# An antibody Fv against a heavy metal-associated domain

The target was a heavy metal-associated domain-containing protein from Comamonadaceae, possibly one domain of a larger chain: MKSVILKVEGMSCNGCAERIRAGVVAQPGVQNANVSFDQGQARVLYDQQATDESRLVDAVEKLGFRVVSRTAL

The starting binder was an antibody Fv: VH: QVQLVQSGAEVKKPGSSVKVSCKASGGSFRDSIISWVRQAPGQGLEWMGGIFPGLDMANYAQKFQGRVTITADESTSTAYMELSSLRSEDTAVYYCARWVFTPGIKALLYWGRGTLVTVSS VL: DIQMTQSPSTLSASVGDRVTITCRASEGIINYLAWYQQKPGKAPKLLIYKATNLQSGVPSRFSGSRSGTEFTLTISSLQPDDFATYYCQQFLYQPYTFGGGTKVEIK

Computed backbone of the complex, before any changes:
């Protein structure tokens, strides 16, 4: 299991945070996701054998948001 | 060495809430994934959700979203599952179980004995 | 949600029989599947993880296999201790759904 923090631009309300969370947890191998509107961040716990950071970034960006940085933990 | 000890059986009235505890010993609690699984009498197993205590990250099956809250207390190595707005169909045995993802066991390896929750008027 | 269709729901067998239980996933789940045994009044016990791996302490008469989205638990020679209910569970997509169970009964 690995964890990543994605810094996300384009969240205009709490509804955006839920859309991001739902899209991320729908990805294969995602264990947990926590999306903060106030901090503009998505924290994701995932199985690196099933997915990776690039695929998680793609999932967020396909929803119309921009990932501006990521921090692996 | 890993042990999950659950709180005792409960009898509840419809519309009330129940909070079941699961105390973990052995292994690292904050680096565990504690899952909750229920089983109605004579029925199959149903995954409700889980928590990663190290990041305080909980997730839920859609069926239970809005009625279930899963929490953890690192100081006591205890996970909790609270189910609100109880109905008679919530009568079940509630298990906690530990998901072991290292060394590559992707399964619920360690189980509590279960907690019977009976919902009747 | 991934649906896990488990069959048969009930199976009658004799000691010594070869028993086969099937789970079919509604979508691809790779090898992210576990098999459990449950006896009345007890918590489930892990038998197989990652579709084919035998858990420590589980008798070698148990085996798991995968063909695409179809997963099979086989008991090569049924023993008296094996009369129980068996469940599969997938671990790739949340919610981590179980199959409906297979009760193995004495004939």
């Amino acid at each position: 299991m690995k964890s990543v923090i994605l810094k996300v631009e384009g969240m205009s309300c709490n509804g955006c945070a839920e859309r991001i969370r739902a899209g991320v947890v729908a990805q294969p191998g995602v264990q947990n996701a926590n999306v903060s509107f106030d901090q503009g961040q998505a924290r994701v716990l995932y199985d690196q054998q099933a997915t990776d950071e690039s695929r998680l970034v793609d999932a967020v960006e396909k929803l119309g948001f921009r990932v501006v940085s990521r921090t692996a933990l | 060495q890993v042990q999950l000890v659950q709180s005792g059986a409960e009898v509840k009235k419809p519309g009330s809430s129940v909070k079941v505890s699961c105390k973990a010993s052995g292994g690292s609690f904050r680096d565990s994934i504690i899952s909750w699984v229920r089983q109605a009498p004579g029925q199959g197993l149903e995954w409700m959700g889980g928590i990663f205590p190290g990041l305080d990250m909980a997730n839920y099956a859609q069926k239970f979203q809005g009625r279930v809250t899963i929490t953890a207390d690192e100081s006591t190595s205890t996970a909790y599952m609270e189910l609100s707005s109880l109905r008679s169909e919530d009568t079940a045995v509630y298990y906690c179980a530990r998901w072991v993802f290292t060394p590559g066991i992707k399964a619920l390896l360690y189980w509590g004995r279960g907690t019977l929750v009976t919902v009747s008027s | 949600d991934i649906q896990m269709t488990q069959s048969p729901s009930t199976l009658s067998a004799s000691v010594g029989d070869r028993v086969t239980i099937t789970c079919r996933a509604s979508e691809g789940i790779i090898n992210y599947l576990a098999w459990y045994q449950q006896k009345p009044g007890k918590a489930p016990k892990l038998l197989i993880y990652k579709a084919t791996n035998l858990q420590s302490g589980v008798p070698s008469r148990f085996s798991g296999s995968r063909s695409g989205t179809e997963f099979t638990l086989t008991i090569s020679s049924l023993q008296p201790d094996d009369f129980a209910t068996y469940y599969c569970q997938q671990f790739l997509y949340q919610p981590y759904t179980f199959g409906g169970g297979t009760k193995v009964e004495i004939k």

The site comprised a loop at Gln27–Val30, neighbouring strands bearing Gln31–Asn34, Arg43 and Leu45, and a second loop bearing Asp47, Gln49 and Ala50. Target residues carry no prefix, while H: and L: mark the binder's heavy and light chains, each numbered sequentially.

All structures and changes in binding described here were computed, not measured. Each variant was built on and compared with the baseline, the best design up to that point.

## Around Gln31 and Asp47

L:Tyr96→Met, in CDR-L3, was predicted to improve binding and became the baseline. Tyrosine had packed on Gln31 and hydrogen-bonded to it, whereas methionine only grazed it. These contacts did not explain the gain.

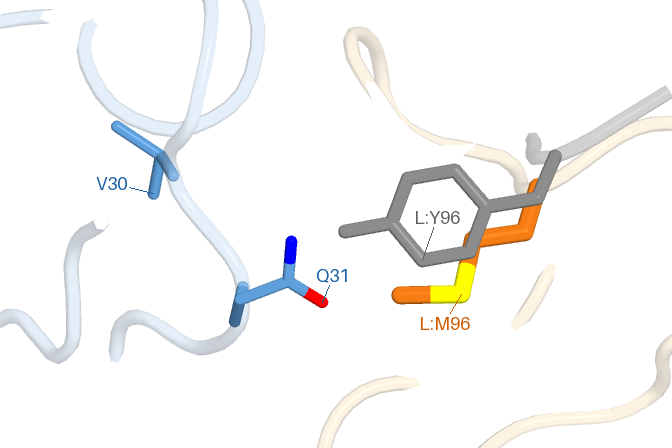
L:Tyr96→Met beside Val30 and Gln31, with the old side chain gray, the new one orange and target residues blue, as in all close-ups. The close-ups each come from a single predicted structure, whose polar contacts are dashed; the description keeps to bonds found in a majority of the models.

The pair L:Tyr32→Ile and L:Gln94→Ser came out far behind in the prediction. The CDR-L1 tyrosine had packed against and hydrogen-bonded to Asp47, while the CDR-L3 glutamine had touched Val25 and bonded to the Gln31 backbone. The variant could not be placed reliably on the target, so its contacts were unknown.

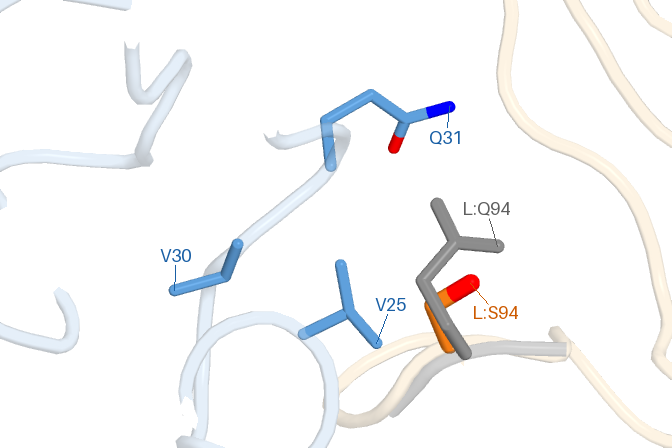
L:Gln94→Ser with Val25, Val30 and Gln31.

H:Ile33→Thr with H:Lys106→Arg left predicted binding about level, and the baseline stood. In CDR-H1, threonine gave up isoleucine's packing on Gln31 and Leu45, although H:Phe101 now reached Leu45. In CDR-H3, arginine lost lysine's hydrogen bond to Gln49 but kept the salt bridge to Asp47, suggesting that either positive side chain could serve.

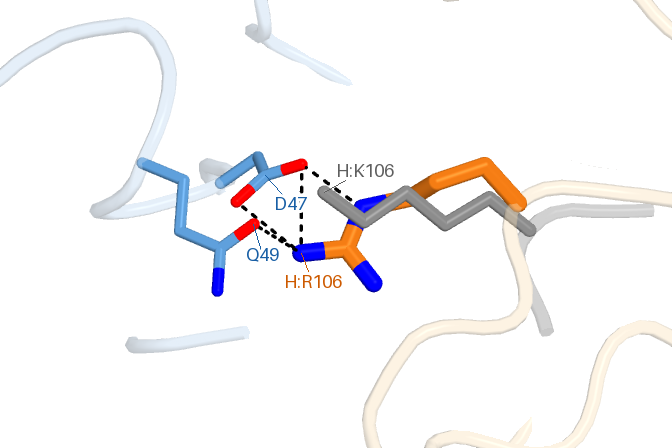
H:Lys106→Arg with Asp47 and Gln49.

## The strand face and its flanking loops

H:Phe52→Tyr and L:Ile30→Arg together were predicted to stabilize the complex, and both were carried forward. The CDR-H2 ring still packed on Leu45. In CDR-L1, where isoleucine had made no lasting contact, the longer arginine hydrogen-bonded to the Ala50 backbone, and L:Tyr32 gained packing on Ala50. The new bond was a plausible contributor, but neither swap was tested alone.

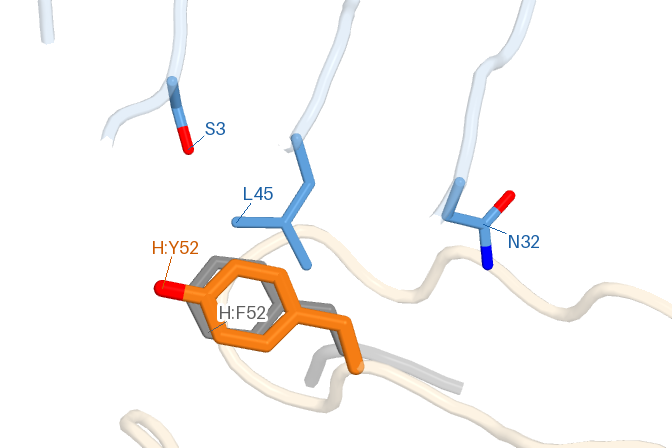
H:Phe52→Tyr with Ser3, Asn32 and Leu45.

A large predicted loss of binding followed L:Tyr93→Pro in CDR-L3. Tyrosine had lain against Gln27 and Pro28, while proline merely brushed Ala26 and Gln27. The target's loop probably needed the broad surface of the aromatic ring.

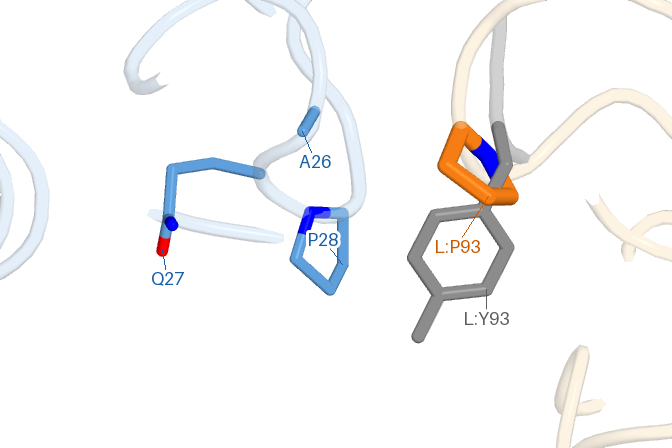
L:Tyr93→Pro with Ala26, Gln27 and Pro28.

H:Leu55→Lys, in CDR-H2, was predicted to impair binding. Leucine had packed on the target's terminal Leu73, whereas lysine brought a positive charge close to Arg43. Repulsion and lost nonpolar contact were both likely costs.

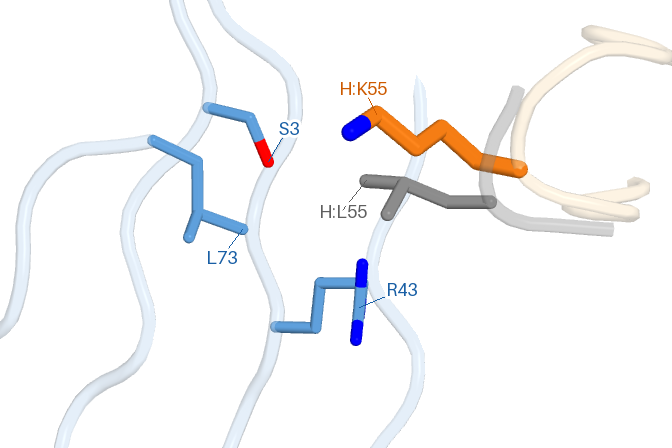
H:Leu55→Lys with Ser3, Arg43 and Leu73.

L:Tyr32→His was predicted to destabilize the complex severely. Tyrosine had hydrogen-bonded to Asp47 and packed on both Asp47 and Ala50, but histidine scarcely reached either. L:Gln94 also lost a bond to Gln31. A shorter polar ring apparently could not span the same gap.

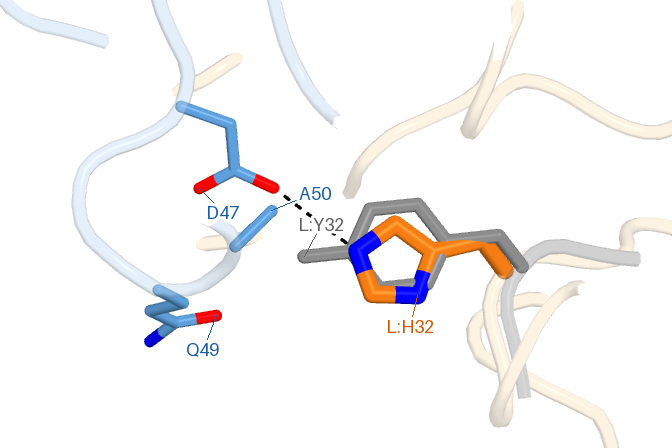
L:Tyr32→His with Asp47, Gln49 and Ala50.

The CDR-H2 swaps H:Gly50→Asp and H:Ala58→Ser came out behind in the prediction. Serine, like alanine, only skimmed Asn32. Aspartate added a hydrogen bond to Gln31 that glycine had lacked, but L:Gln94 lost its own. One partner may simply have displaced another, at the price of bringing a charge into the interface.

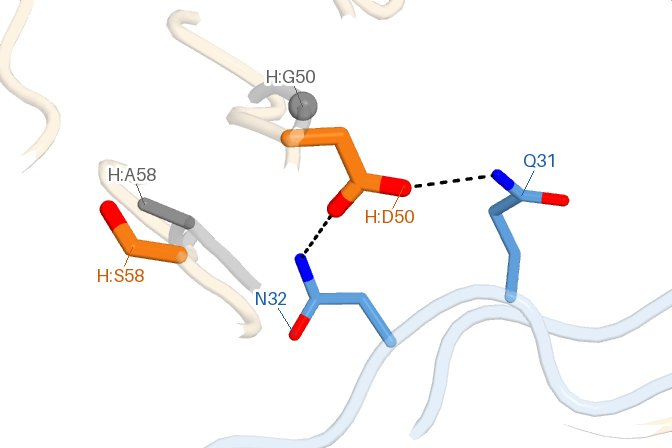
H:Gly50→Asp and H:Ala58→Ser with Gln31 and Asn32.

Combining L:Tyr32→Phe with L:Phe91→Pro was predicted to impair binding greatly. Lacking the hydroxyl, L:Phe32 kept the Ala50 packing but lost Asp47. In CDR-L3, proline lost phenylalanine's faint contact with Gln31, and H:Met57 lost its backbone bond to Asn32. Either the missing hydroxyl or a loop distorted by proline could have been responsible.

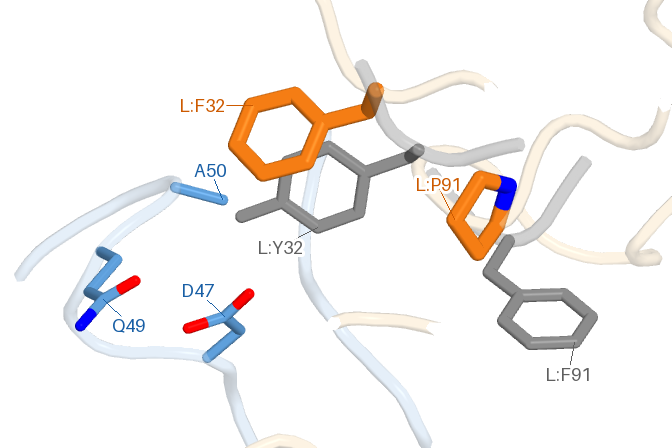
L:Tyr32→Phe and L:Phe91→Pro with Asp47, Gln49 and Ala50.

## The Val25–Gln31 stretch and Leu45

H:Trp99→Leu with L:Gln94→Thr came out ahead in the prediction and became the baseline. The CDR-H3 tryptophan had held no steady target contact, and leucine only grazed Gln31. Threonine kept glutamine's packing on Val25 but exchanged its Gln31 contacts for a hydrogen bond to the Val30 backbone, while H:Phe101 gained packing on Asp47. The smaller side chains may have allowed a closer fit, though their contributions were not separated.

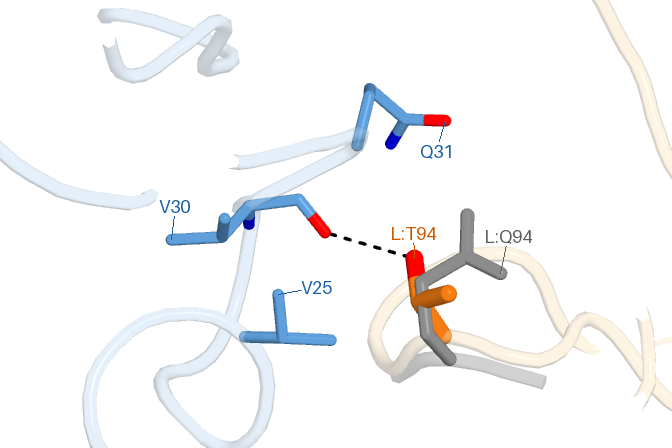
L:Gln94→Thr with Val25, Val30 and Gln31.

Two further truncations, H:Tyr52→Ser and L:Thr94→Gly, were predicted to destabilize the complex. Serine hardly reached Leu45, which the ring had covered. Glycine bonded to Val30 backbone to backbone, but had no side chain to pack on Val25. Lost packing at either position could have explained the result.

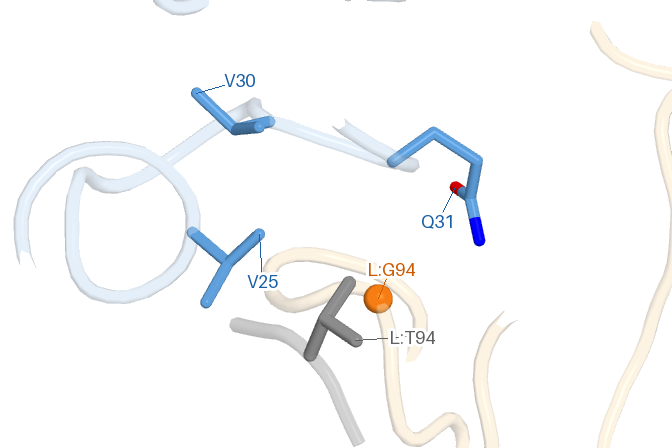
L:Thr94→Gly with Val25, Val30 and Gln31.

Predicted binding was also impaired by H:Tyr52→Met with L:Phe91→Asp. Methionine preserved the Leu45 packing, and aspartate, like phenylalanine, lay only lightly against Gln31. Elsewhere, H:Lys106 lost its bond to Gln49 and L:Tyr32 its packing on Asp47. The new charge may have unsettled the neighbouring loops.

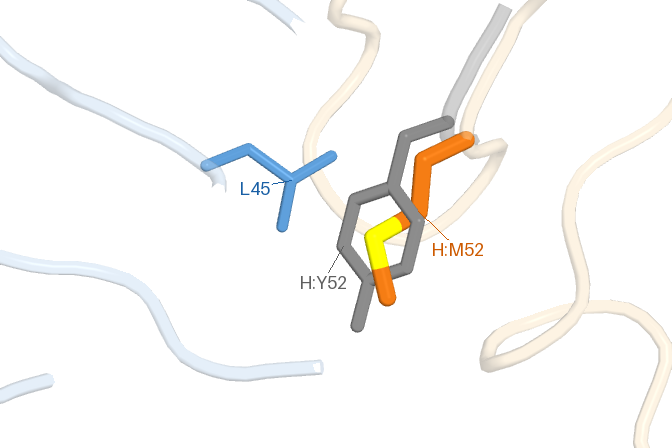
H:Tyr52→Met with Leu45.

H:Ala58→Tyr together with L:Tyr32→Thr fell behind in the prediction. The new tyrosine packed on Arg21, and its backbone bonded to Ala33 where alanine's had bonded to Asn32. CDR-H2 also gained backbone bonds to Arg43 and Asn34. However, the short threonine held neither Asp47 nor Ala50, a loss that probably outweighed these additions.

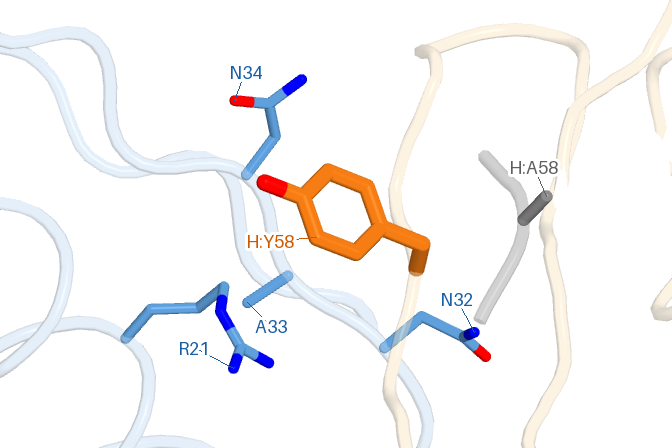
H:Ala58→Tyr with Arg21, Asn32, Ala33 and Asn34.

## The Pro28 loop, Met1 and Gln31

H:Ile33→Ala plus L:Tyr93→Arg was predicted to destabilize the complex substantially. Alanine lost isoleucine's packing on Gln31. Arginine brushed much of the stretch from Val25 to Gln31 without reproducing the ring's packing on Gln27 and Pro28, and H:Met57 lost contacts along Asn32–Asn34. Scattered light contacts seemed a poor substitute for close packing, though either swap might have done the damage.

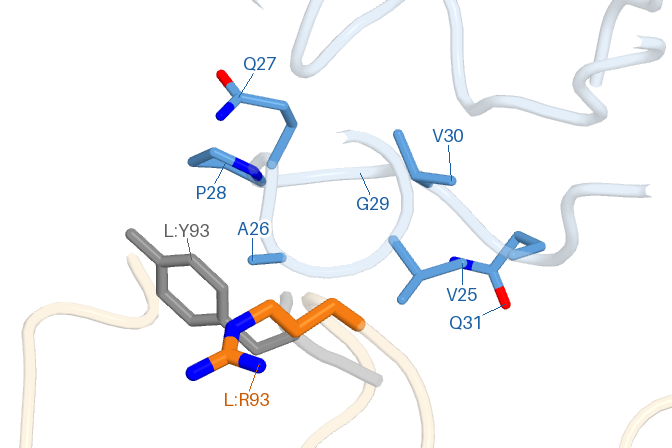
L:Tyr93→Arg with Val25, Ala26, Gln27, Pro28, Gly29, Val30 and Gln31.

On its own, L:Tyr93→Gln came out far behind in the prediction. Glutamine still packed on Pro28 but no longer on Gln27, and hydrogen bonds from H:Ala58 to Asn32 and from H:Lys106 to Gln49 disappeared. The ring may therefore have helped to seat the whole Fv.

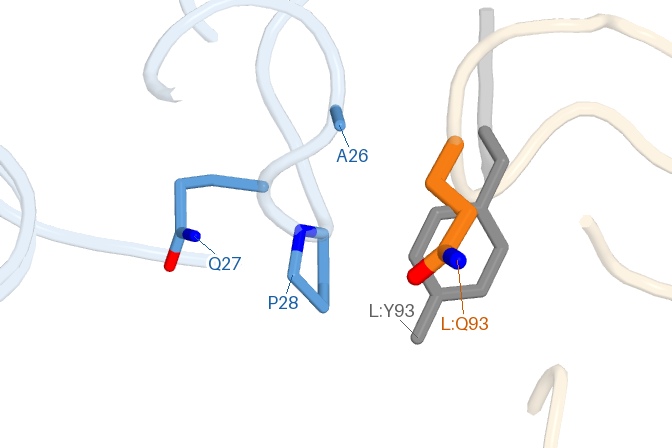
L:Tyr93→Gln with Ala26, Gln27 and Pro28.

H:Phe101→Val with L:Met96→Tyr was predicted to improve binding, and both swaps were kept. In CDR-H3, phenylalanine had packed on Met1, Gln31 and Asp47, whereas valine only grazed Met1 and Asp47. The restored tyrosine packed on and hydrogen-bonded to Gln31, where methionine had made no steady contact. Three hydrogen bonds were lost elsewhere, including that from L:Tyr32 to Asp47. Since removing L:Tyr96 had earlier been favourable, its value may have depended on its neighbours, with valine perhaps leaving it room.

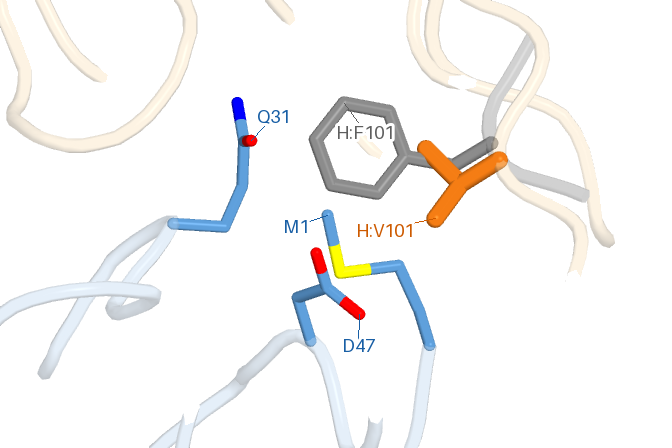
H:Phe101→Val with Met1, Gln31 and Asp47.

## The resulting complex

This last variant was the best overall, and came out far ahead of the start in the prediction: VH: QVQLVQSGAEVKKPGSSVKVSCKASGGSFRDSIISWVRQAPGQGLEWMGGIYPGLDMANYAQKFQGRVTITADESTSTAYMELSSLRSEDTAVYYCARLVVTPGIKALLYWGRGTLVTVSS VL: DIQMTQSPSTLSASVGDRVTITCRASEGIRNYLAWYQQKPGKAPKLLIYKATNLQSGVPSRFSGSRSGTEFTLTISSLQPDDFATYYCQQFLYTPYTFGGGTKVEIK

It retained H:Phe52→Tyr, H:Trp99→Leu, H:Phe101→Val, L:Ile30→Arg and L:Gln94→Thr, with position L:96 back at its original tyrosine. Its interface was modelled with confidence.

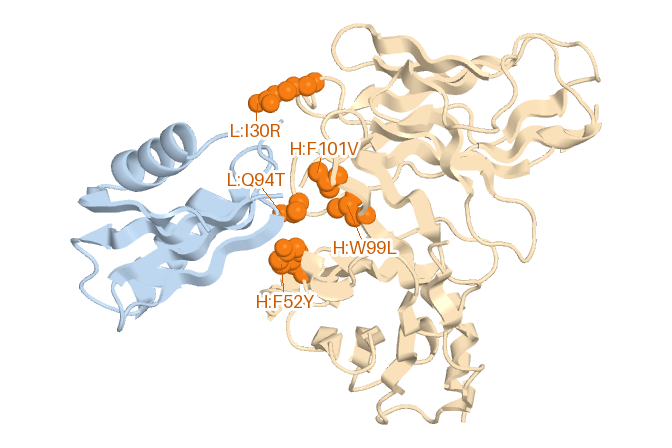
The whole final complex, with the target pale blue, the binder pale orange and side chains that differ from the start as orange spheres.

## What the target wants from a binder

The predictions most clearly favoured two light-chain tyrosines. L:Tyr93 covered Ala26–Pro28, beside a backbone bond from L:Leu92 to Gly29. L:Tyr32 packed on Ala50 and offered a hydrogen bond, first to Asp47 and finally to the Gln49 backbone. Every variant that replaced either ring fell behind.

Near that second loop, the favoured designs had a positive side chain at H:106 for Asp47 and an arginine at L:30 reaching the Ala50 backbone, despite its proximity to Arg55. On the strands, they had an aromatic ring at H:52 over Leu45, nonpolar H:Leu55 and H:Met57 against Arg43, and hydrogen bonds from H:Ala58 and H:Asn59 to Asn32 and Gln31. Gln31 itself was enclosed by H:Ile33, L:Thr94 and L:Tyr96, with smaller aliphatic residues at H:99 and H:101, a preference seen only in paired swaps.

The predictions argued against a positive charge at H:55 beside Arg43 and, less firmly, against aspartates near Gln31 or trimming H:52 and L:94 to serine and glycine. Keeping both target loops covered appeared to matter more than adding hydrogen bonds.